# An antibody Fv against a Pseudomonadaceae response regulatory domain

An arginine projects from one helix of this target, a response regulatory domain-containing protein from Pseudomonadaceae, offering both a positive charge and a long stem to pack against. More arginines and several acidic residues surround it. All structures and binding outcomes here are computed, and none is measured.

Target: MSQNNFLSEEELEALREITETPVRRPVILLVDDDEDVLAEMRELIETAEIDCLTASSAAEALRRITRDESSIDLLVTDLNMEGEGSGLDLVRELNLIGTFLPIIVLSGQAATRDVIEAMRLNVLDFMLKPVEPAYFLRVLSRSL

Starting Fv: VH: QVQLVESGPGRVKPSQTLSLTCTVSGDSVSNKDSDWNWIRQPAGKELEWIGRIDYREKTNYNPSLKSRVTISVDRSKNEFSLTLNSVTAADTAVYFCGRDQGSNYFDYWGQGTLVTVSS VL: AIQMTQSPSTLSASVGDRVTITCRASQDVFVSVAWYQQKPGKAPKLLIYDASKLQSGVPTRFSGSGSGTEFTLTISSLQPDDFASYYCQQALGIPTFGRGTKVEIK

In silico complex, binder last:
């Protein structure tokens, strides 16, 4: 019952040869200035077989996106970050340089003005923190 | 304490392949928060970033060198390596390995190793 | 590629002097600039990142400023240990470095 799919060592080696072409997992860049939130959300994202890169500031996120040969499929950013700028500033800058990176924004609360601005910037989705894990993963899946 | 140590031959003949290894301690080449870089400095010239590799083995290379460069990892030895093909005298430089944590800022560097390309 | 023009190439100073080194990027790099110190035969050491943030363990006499295309490293009161070469580096896209500034004893 628990062992219905045993493969011979020769069959396993043949499968490795066929599948040794790199499988490209989706890559999300997760941006939040709270390291605990980054760690928790990265762990959640990675349960869905998605590679998760993190950035703790808008400047770091911009560097990650603009680094040569970087391949990021989806940006998930908090709207309100301390330091070099807000998540809205990041989204505005990305729009100015003409990237077509899909964007989901997160917000803590009381960000009605931020929700309106995010909608004007044509982000894919807007979510309130704390995110419900199953719902969050479904949003990610349909956005990839 | 993170430490990086470059090793490899100090002299390579023109048209041959330069190969260097960086041994990492205090961190892991499999650490998903760390990227592993090669940087070089010819005498009297600017530091030049060569490329990097991350925990996924995804590589990024300086376009000026991309056709000749390969960076790889050996997880069992906690090392990463540089291969530069078809070298000329212009490739004579001190070669450094460097760590960044996704930032493109190099917070730990090796001490550097001089590689001379000569007959 | 983004060019970093660093000046001066050599600077003579005495202990206690205020030292200022500048870097100009060929295009807007926002705050994505770092400064490194390197002594002969030794590894570069990160001093400043994001234009103005001090790396852990770096003395507070080092400071950085700037955004966009102009950046400055300042040593408020030069110490004997500060005679070294200094490099700026932009971190947006392909990393590129200035040619360095050698700070020498006067």
């Amino acid at each position: 019952m628990s062992q219905n799919n045993f493969l011979s060592e020769e069959e396993l080696e043949a499968l490795r040869e066929i599948t040794e072409t790199p499988v490209r997992r989706p890559v999300i860049l997760l941006v939040d200035d709270d390291e605990d939130v980054l760690a928790e959300m990265r762990e959640l994202i990675e349960t869905a077989e998605i590679d998760c890169l993190t950035a703790s500031s808008a400047a770091e996120a911009l560097r990650r996106i603009t680094r040569d040969e970087s391949s990021i499929d989806l940006l998930v950013t908090d709207l309100n970050m301390e330091g070099e700028g807000s998540g809205l500033d990041l989204v505005r800058e990305l729009n100015l340089i003409g990237t077509f990176l899909p964007i989901i924004v997160l917000s803590g609360q009381a960000a009605t003005r931020d929700v309106i601005e995010a909608m004007r910037l044509n982000v894919l989705d807007f979510m309130l923190k704390p995110v419900e894990p199953a719902y969050f993963l479904r949003v990610l899946s349909r956005s990839l | 304490q993170v430490q990086l140590v470059e090793s490899g031959p100090g002299r390579v003949k023109p048209s041959q392949t330069l190969s260097l290894t960086c041994t990492v301690s205090g961190d892991s080449v499999s650490n998903k928060d760390s990227d592993w870089n090669w940087i070089r400095q010819p005498a009297g010239k600017e530091l030049e970033w060569i490329g990097r590799i991350d925990y996924r083995e995804k590589t990024n290379y300086n376009p000026s060198l991309k056709s000749r460069v390969t960076i790889s990892v050996d997880r069992s030895k906690n090392e990463f390596s540089l291969t530069l093909n078809s070298v000329t005298a212009a490739d004579t430089a001190v070669y450094f390995c460097g760590r960044d944590q996704g930032s493109n800022y190099f917070d730990y560097w090796g001490q550097g190793t001089l590689v001379t390309v000569s007959s | 590629a983004i060019q970093m023009t660093q000046s001066p190439s050599t600077l003579s100073a005495s202990v206690g002097d205020r030292v200022t080194i500048t870097c100009r990027a060929s295009q807007d790099v926002f705050v994505s600039v770092a400064w490194y110190q390197q002594k002969p035969g030794k590894a570069p050491k990160l001093l400043i990142y994001d234009a103005s943030k001090l790396q852990s363990g770096v003395p507070t006499r080092f400071s950085g400023s700037g955004s966009g295309t102009e950046f400055t490293l300042t040593i408020s009161s030069l110490q004997p240990d500060d005679f070294a070469s200094y490099y700026c580096q932009q971190a947006l896209g392909i990393p590129t470095f200035g040619r360095g500034t050698k700070v020498e004893i006067k």

Binder residues carry HC for the heavy chain or LC for the light chain, and unprefixed residues belong to the target. Numbering runs sequentially along each chain, without an antibody numbering scheme. Each variant is built on and compared with the reference, the best design so far.

## 1. HC Thr59, HC Tyr105 and LC Asp50

The mutations are HC threonine 59 to isoleucine, HC tyrosine 105 to arginine and LC aspartate 50 to alanine. HC Thr59 has no lasting contact, HC Tyr105 stacks and hydrogen-bonds with Arg63, and LC Asp50 salt-bridges that arginine. Given these mutations, the model expects greatly diminished binding. No reliable pose emerges, plausibly because Arg63 loses a countercharge and meets another arginine.

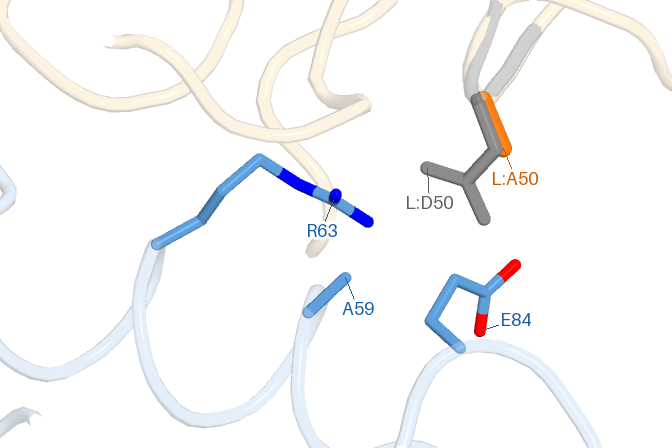
LC aspartate 50 to alanine, overlaid on the earlier pose near Ala59, Arg63 and Glu84, with the old side chain gray, the new orange and target residues blue. Throughout, dashed lines are the polar contacts of just the one model drawn; the description keeps to bonds found in a majority of the models.

## 2. HC Lys32 and HC Asn104

HC lysine 32 to arginine accompanies HC asparagine 104 to serine. The lysine pairs with Glu46 beside Arg42, and the asparagine hydrogen-bonds to Arg67. Following these mutations, the target is predicted to be bound about as well as by the reference. HC Arg32 also reaches Glu43, and HC Ser104 keeps the hydrogen bond, so both roles appear preserved. Neither mutation is retained.

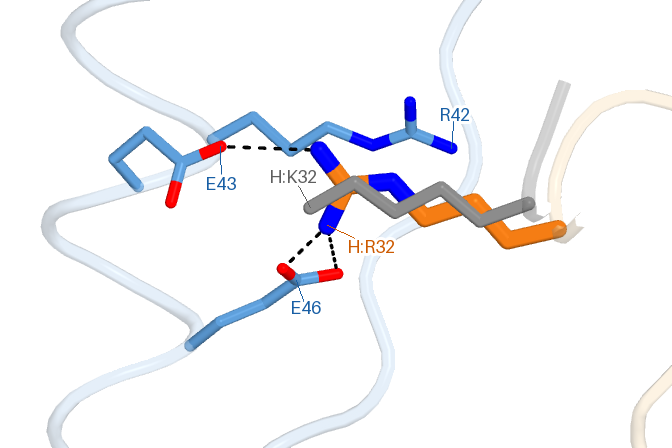
HC lysine 32 to arginine, with Arg42, Glu43 and Glu46.

## 3. HC Asn60 and HC Ser103

This variant combines HC asparagine 60 to tyrosine with HC serine 103 to glycine. The asparagine grazes Asp68, while the serine's backbone hydrogen-bonds to Arg63. For this variant, predicted affinity improves, and it becomes the reference. HC Tyr60 packs against Asp68 and hydrogen-bonds to it, HC Gly103 keeps the backbone bond, and HC Lys32 and HC Tyr55 settle against Asp51. The tyrosine's longer reach may help, though neither mutation is tested alone.

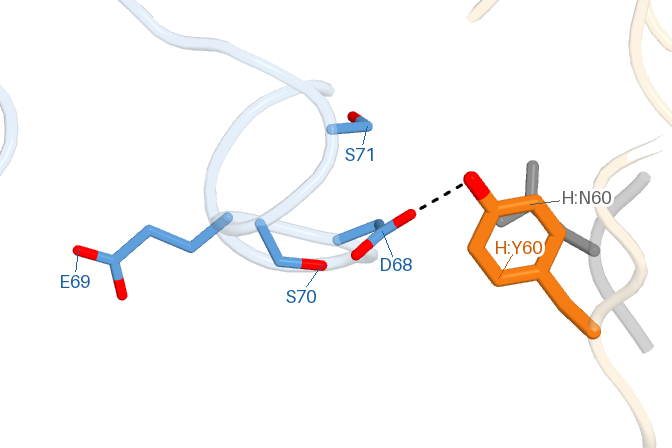
HC asparagine 60 to tyrosine, with Asp68, Glu69, Ser70 and Ser71.

## 4. HC Tyr60 and HC Gly103

HC tyrosine 60 to phenylalanine and HC glycine 103 to arginine alter the same contacts with Asp68 and Arg63. In the model, they render the binder far less sticky toward the target, and both are dropped. Lacking a hydroxyl, HC Phe60 only brushes Asp68. HC Arg103 lies against Glu60 but brings bulk and positive charge to an arginine-rich helix, so either mutation could be responsible.

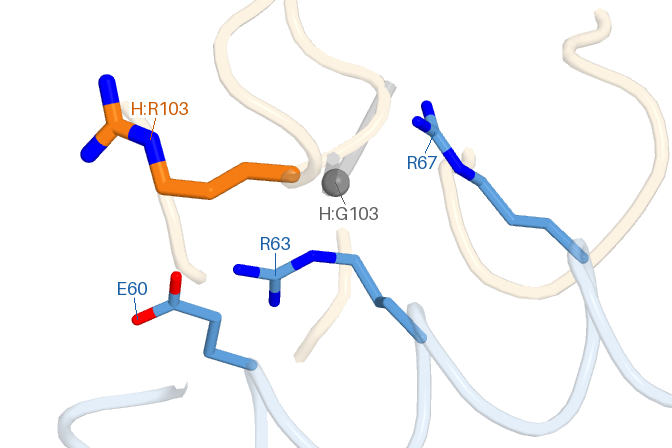
HC glycine 103 to arginine, with Glu60, Arg63 and Arg67.

## 5. HC Gln101 and LC Phe30

HC glutamine 101 to tryptophan joins LC phenylalanine 30 to histidine. The glutamine's backbone bonds to Arg64, and the phenylalanine rests on Leu62 and Glu93. With these mutations, the binder is expected to bind about the same, so the reference stands. Both contacts persist, probably because one needs only backbone and the other accepts either ring.

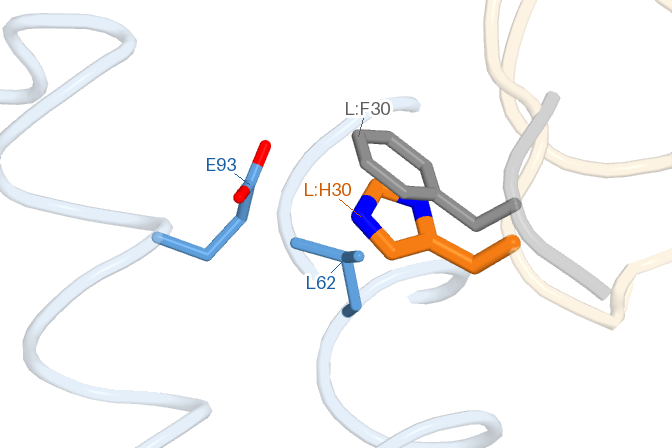
LC phenylalanine 30 to histidine, with Leu62 and Glu93.

## 6. HC Asp33, HC Asp100 and LC Phe30

The mutations are HC aspartate 33 to glutamine, HC aspartate 100 to glutamate and LC phenylalanine 30 to lysine. The aspartates pair with Arg42 and Arg67, respectively, and the ring lies on Leu62 and Glu93. Applied together, they yield a tighter predicted binder and a new reference. HC Gln33 hydrogen-bonds to the backbone and side chain of Thr54, HC Glu100 still holds Arg67, and LC Lys30 salt-bridges Glu93. Better polar pairing is a plausible cause, with individual shares unknown.

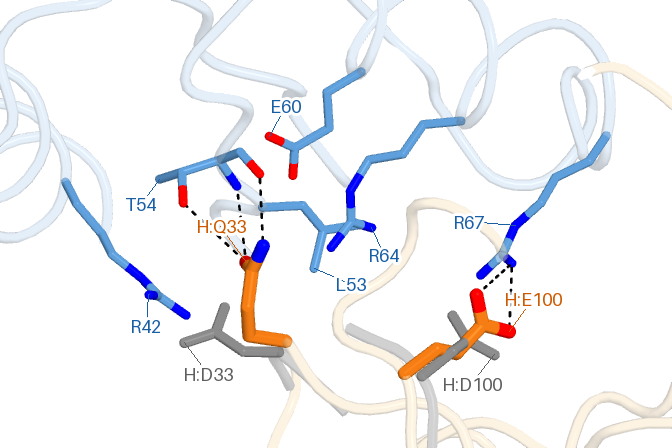
HC aspartate 33 to glutamine and HC aspartate 100 to glutamate, with Arg42, Thr54, Arg64 and Arg67.

## 7. HC Glu100, HC Gly103 and LC Val31

Here HC glutamate 100 to aspartate comes with HC glycine 103 to aspartate and LC valine 31 to isoleucine. The old residues salt-bridge Arg67, bond to Arg63 through backbone and skim Ala59, respectively. Given these mutations, the model expects diminished binding, and none is kept. The salt bridge survives and LC Ile31 packs on Ala59, but HC Asp103 sits near the like-charged Glu60. Repulsion may disturb the loop, as HC Tyr105 and LC Ser32 lose their hydrogen bonds to Arg63.

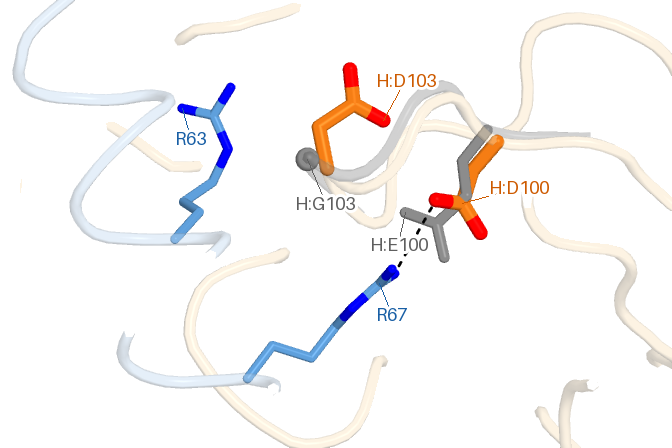
HC glycine 103 to aspartate and HC glutamate 100 to aspartate, with Arg63 and Arg67.

## 8. HC Gln33, HC Glu100 and HC Tyr105

HC glutamine 33 to tryptophan, HC glutamate 100 to tryptophan and HC tyrosine 105 to glutamine replace partners of Thr54, Arg67 and Arg63, respectively. Following these mutations, the target is predicted to be bound far worse than by the reference. The model finds no dependable pose. Two bulky rings in polar positions, or the missing ring at Arg63, could explain this.

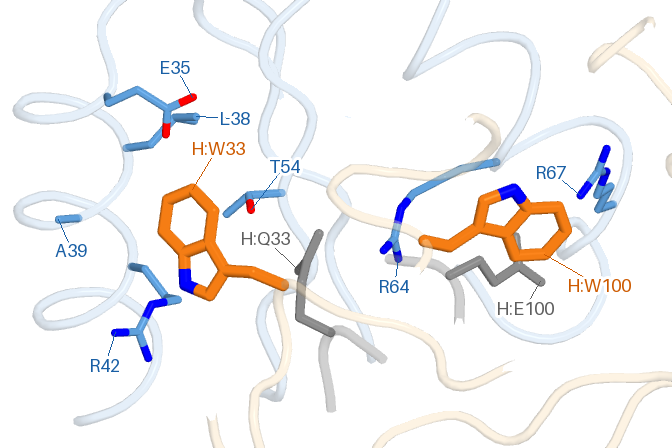
HC glutamine 33 to tryptophan and HC glutamate 100 to tryptophan, with Arg42, Thr54, Arg64 and Arg67.

## 9. HC Tyr55 and HC Gly103

HC tyrosine 55 to phenylalanine accompanies HC glycine 103 to alanine. The tyrosine packs and hydrogen-bonds with Asp51, and the glycine's backbone engages Arg63. For this variant, predicted affinity declines, leaving the reference unchanged. HC Ala103 keeps the backbone bond, whereas HC Phe55 keeps only the packing. The lost hydroxyl is a likely contributor, although HC Lys58 also loses a salt bridge to Asp68.

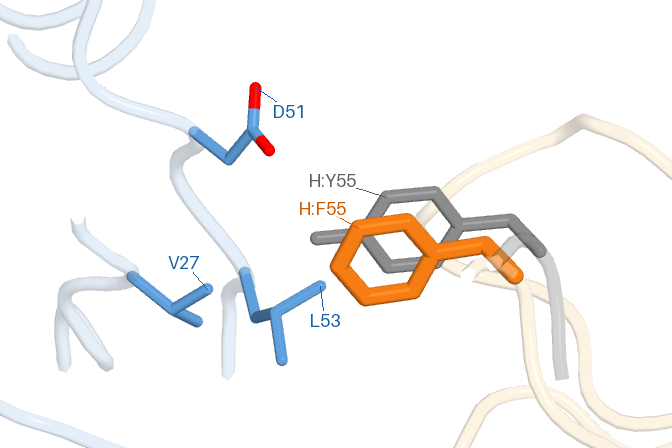
HC tyrosine 55 to phenylalanine, with Val27, Asp51 and Leu53.

## 10. HC Tyr60 and LC Ser32

The mutations are HC tyrosine 60 to threonine and LC serine 32 to lysine. In the current pose the tyrosine just brushes Arg67, while the serine packs and hydrogen-bonds with Arg63. In the model, the pair renders the binder less sticky, and it is set aside. HC Thr60 makes no stable contact, and LC Lys32 bonds to Thr66 instead. Arg63 thus loses a partner, perhaps because it repels the lysine.

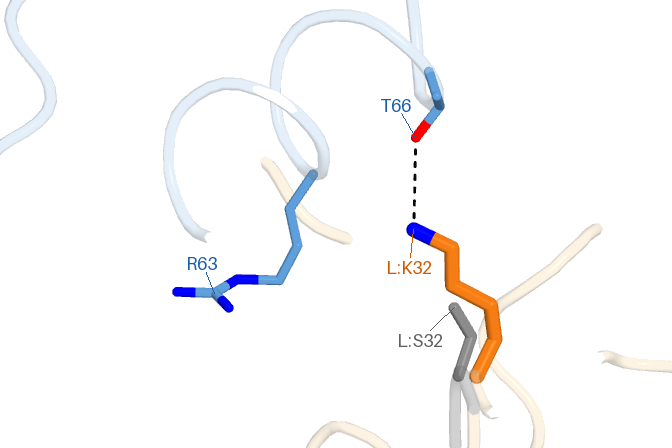
LC serine 32 to lysine, with Arg63 and Thr66 and the old binder overlaid on the new pose.

## 11. HC Lys32 and HC Gly103

HC lysine 32 to isoleucine joins HC glycine 103 to serine. The lysine pairs with Glu46 and Asp51 near Arg25, and the glycine's backbone bonds to Arg63. With these mutations, the binder is expected to bind about the same, and neither is adopted. HC Ile32 packs on Asp51 and Leu53, which, with relief from Arg25's charge, may offset the lost salt bridges. HC Ser103 keeps the backbone bond, suggesting that glycine is not essential.

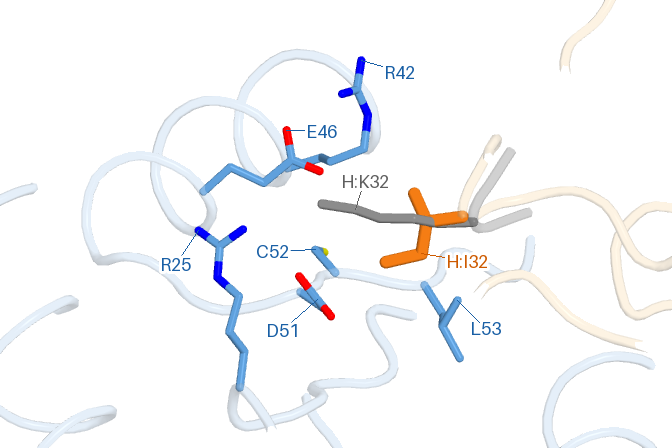
HC lysine 32 to isoleucine, with Arg25, Glu46, Asp51 and Leu53.

## 12. HC Lys32, HC Tyr105 and LC Asp50

This variant carries HC lysine 32 to arginine, HC tyrosine 105 to tryptophan and LC aspartate 50 to isoleucine. The lysine engages Glu46 and Asp51, and the other two hold Arg63. Together they yield a much looser predicted binder, which is discarded. No pose is trustworthy. Since HC Arg32 is tolerated in variant 2, suspicion falls on the mutations around Arg63.

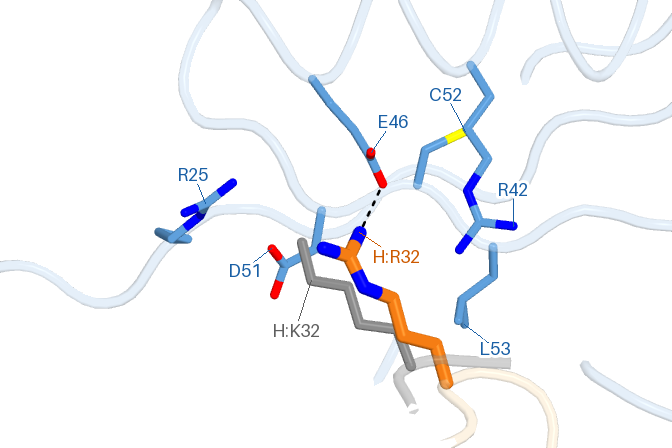
HC lysine 32 to arginine, with Arg25, Arg42, Glu46 and Asp51.

## 13. HC Gln33 and LC Ser32

HC glutamine 33 to aspartate and LC serine 32 to alanine replace hydrogen-bond partners of Thr54 and Arg63, respectively. Given these mutations, the model expects essentially unaltered binding, so the reference stays. HC Asp33 regains the salt bridge to Arg42, while LC Ala32, LC Ala91 and LC Leu92 pack around Arg63. These contacts may compensate for the lost bonds.

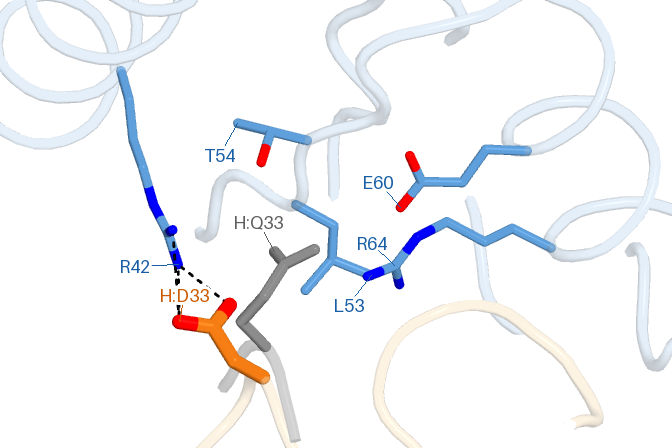
HC glutamine 33 to aspartate, with Arg42, Leu53 and Thr54.

## 14. HC Asn104, LC Lys30 and LC Asp50

The mutations are HC asparagine 104 to glutamine, LC lysine 30 to methionine and LC aspartate 50 to tryptophan. The old residues bind Arg67, Glu93 and Arg63, respectively. Following these mutations, the target is predicted to be bound far worse than by the reference. No convincing pose remains. Two salt bridges are removed, and as in variants 1 and 12, the loss of LC Asp50 is a likely factor.

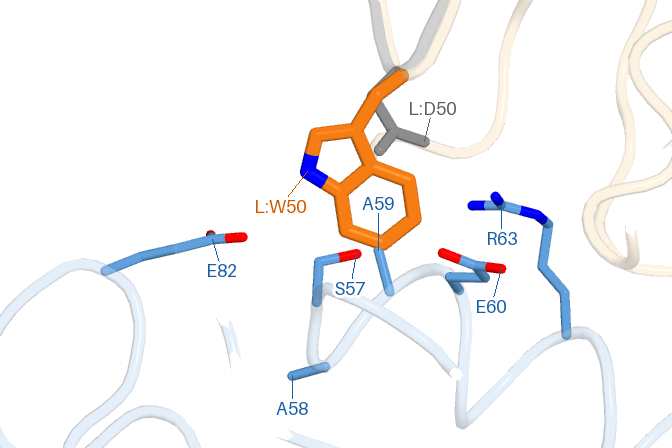
LC aspartate 50 to tryptophan, overlaid on the earlier pose near Ala59, Glu60, Arg63 and Glu82.

## 15. HC Ser34 and HC Tyr105

HC serine 34 to proline accompanies HC tyrosine 105 to phenylalanine. The serine has no persistent contact, and the tyrosine stacks and hydrogen-bonds with Arg63. For this variant, predicted affinity improves, making it the reference. HC Phe105 keeps the packing, so the hydroxyl appears dispensable. HC Gln33 now lies against Leu53, and HC Glu100 also pairs with Arg64. HC Pro34 stays off the target but might stiffen its loop, and the credit cannot be divided.

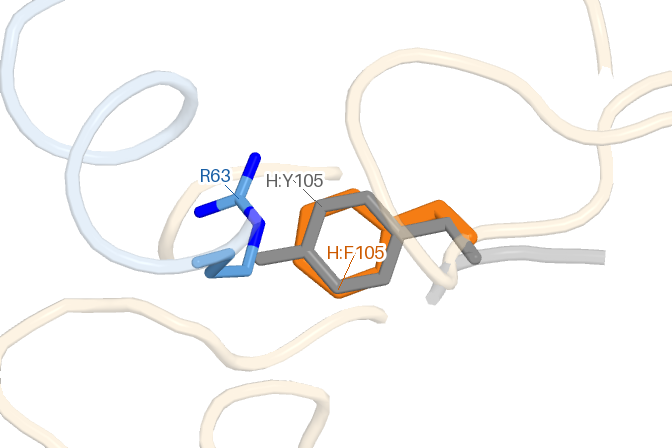
HC tyrosine 105 to phenylalanine, with Arg63.

## 16. HC Arg52 and HC Tyr55

HC arginine 52 to leucine joins HC tyrosine 55 to phenylalanine. The arginine lies against Arg67 despite their like charges, and the tyrosine hydrogen-bonds to Asp51 while packing on it and Leu53. In the model, the pair renders the binder less sticky, and it is not retained. Both replacements keep the packing, but the hydrogen bond disappears, as does HC Glu100's bridge to Arg64. The parallel with variant 9 points to the hydroxyl without isolating it.

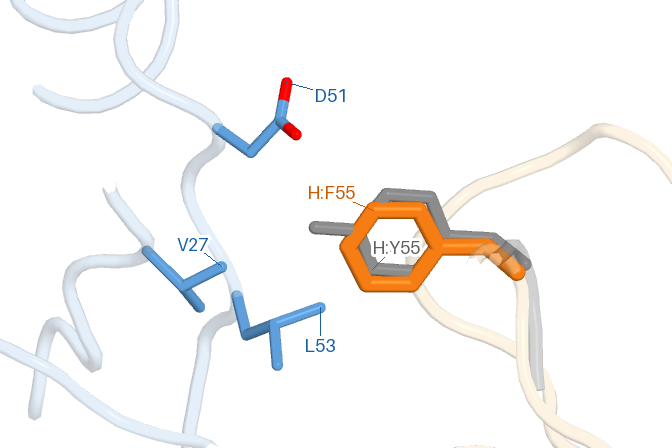
HC tyrosine 55 to phenylalanine, with Val27, Asp51 and Leu53.

## What the target asks of a binder

The best design is variant 15, which has a confidently modelled interface and is predicted to bind far better than the start. It carries forward HC Gln33, HC Pro34, HC Tyr60, HC Glu100, HC Gly103, HC Phe105 and LC Lys30.

Final Fv: VH: QVQLVESGPGRVKPSQTLSLTCTVSGDSVSNKQPDWNWIRQPAGKELEWIGRIDYREKTYYNPSLKSRVTISVDRSKNEFSLTLNSVTAADTAVYFCGREQGGNFFDYWGQGTLVTVSS VL: AIQMTQSPSTLSASVGDRVTITCRASQDVKVSVAWYQQKPGKAPKLLIYDASKLQSGVPTRFSGSGSGTEFTLTISSLQPDDFASYYCQQALGIPTFGRGTKVEIK

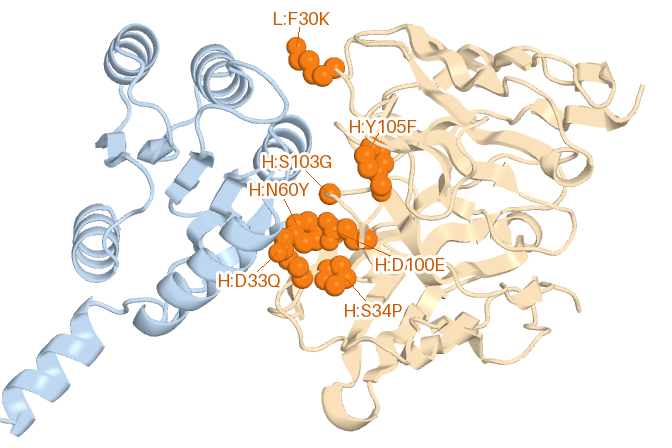
The final complex, with the target pale blue, the binder pale orange and side chains that differ from the start as orange spheres.

The predictions favor enclosing Arg63 with a carboxylate at LC 50, a six-membered aromatic ring at HC 105, a small residue at LC 32 and backbone hydrogen bonds from HC 102 and HC 103. Glycine or serine suits HC 103. Arg67 takes acidic partners at HC 35 and HC 100 and a short polar side chain at HC 104.

Around this core, the predictions favor tyrosines at HC 55 and HC 60, whose hydroxyls can reach Asp51 and Asp68, and lysine at LC 30 opposite Glu93. HC 32 and HC 33 appear more permissive.

The models argue against removing LC Asp50, placing a charge at HC 103, adding positive charge beside Arg63, or crowding its polar surroundings with tryptophan. Because every variant combines mutations, each of these preferences remains an inference.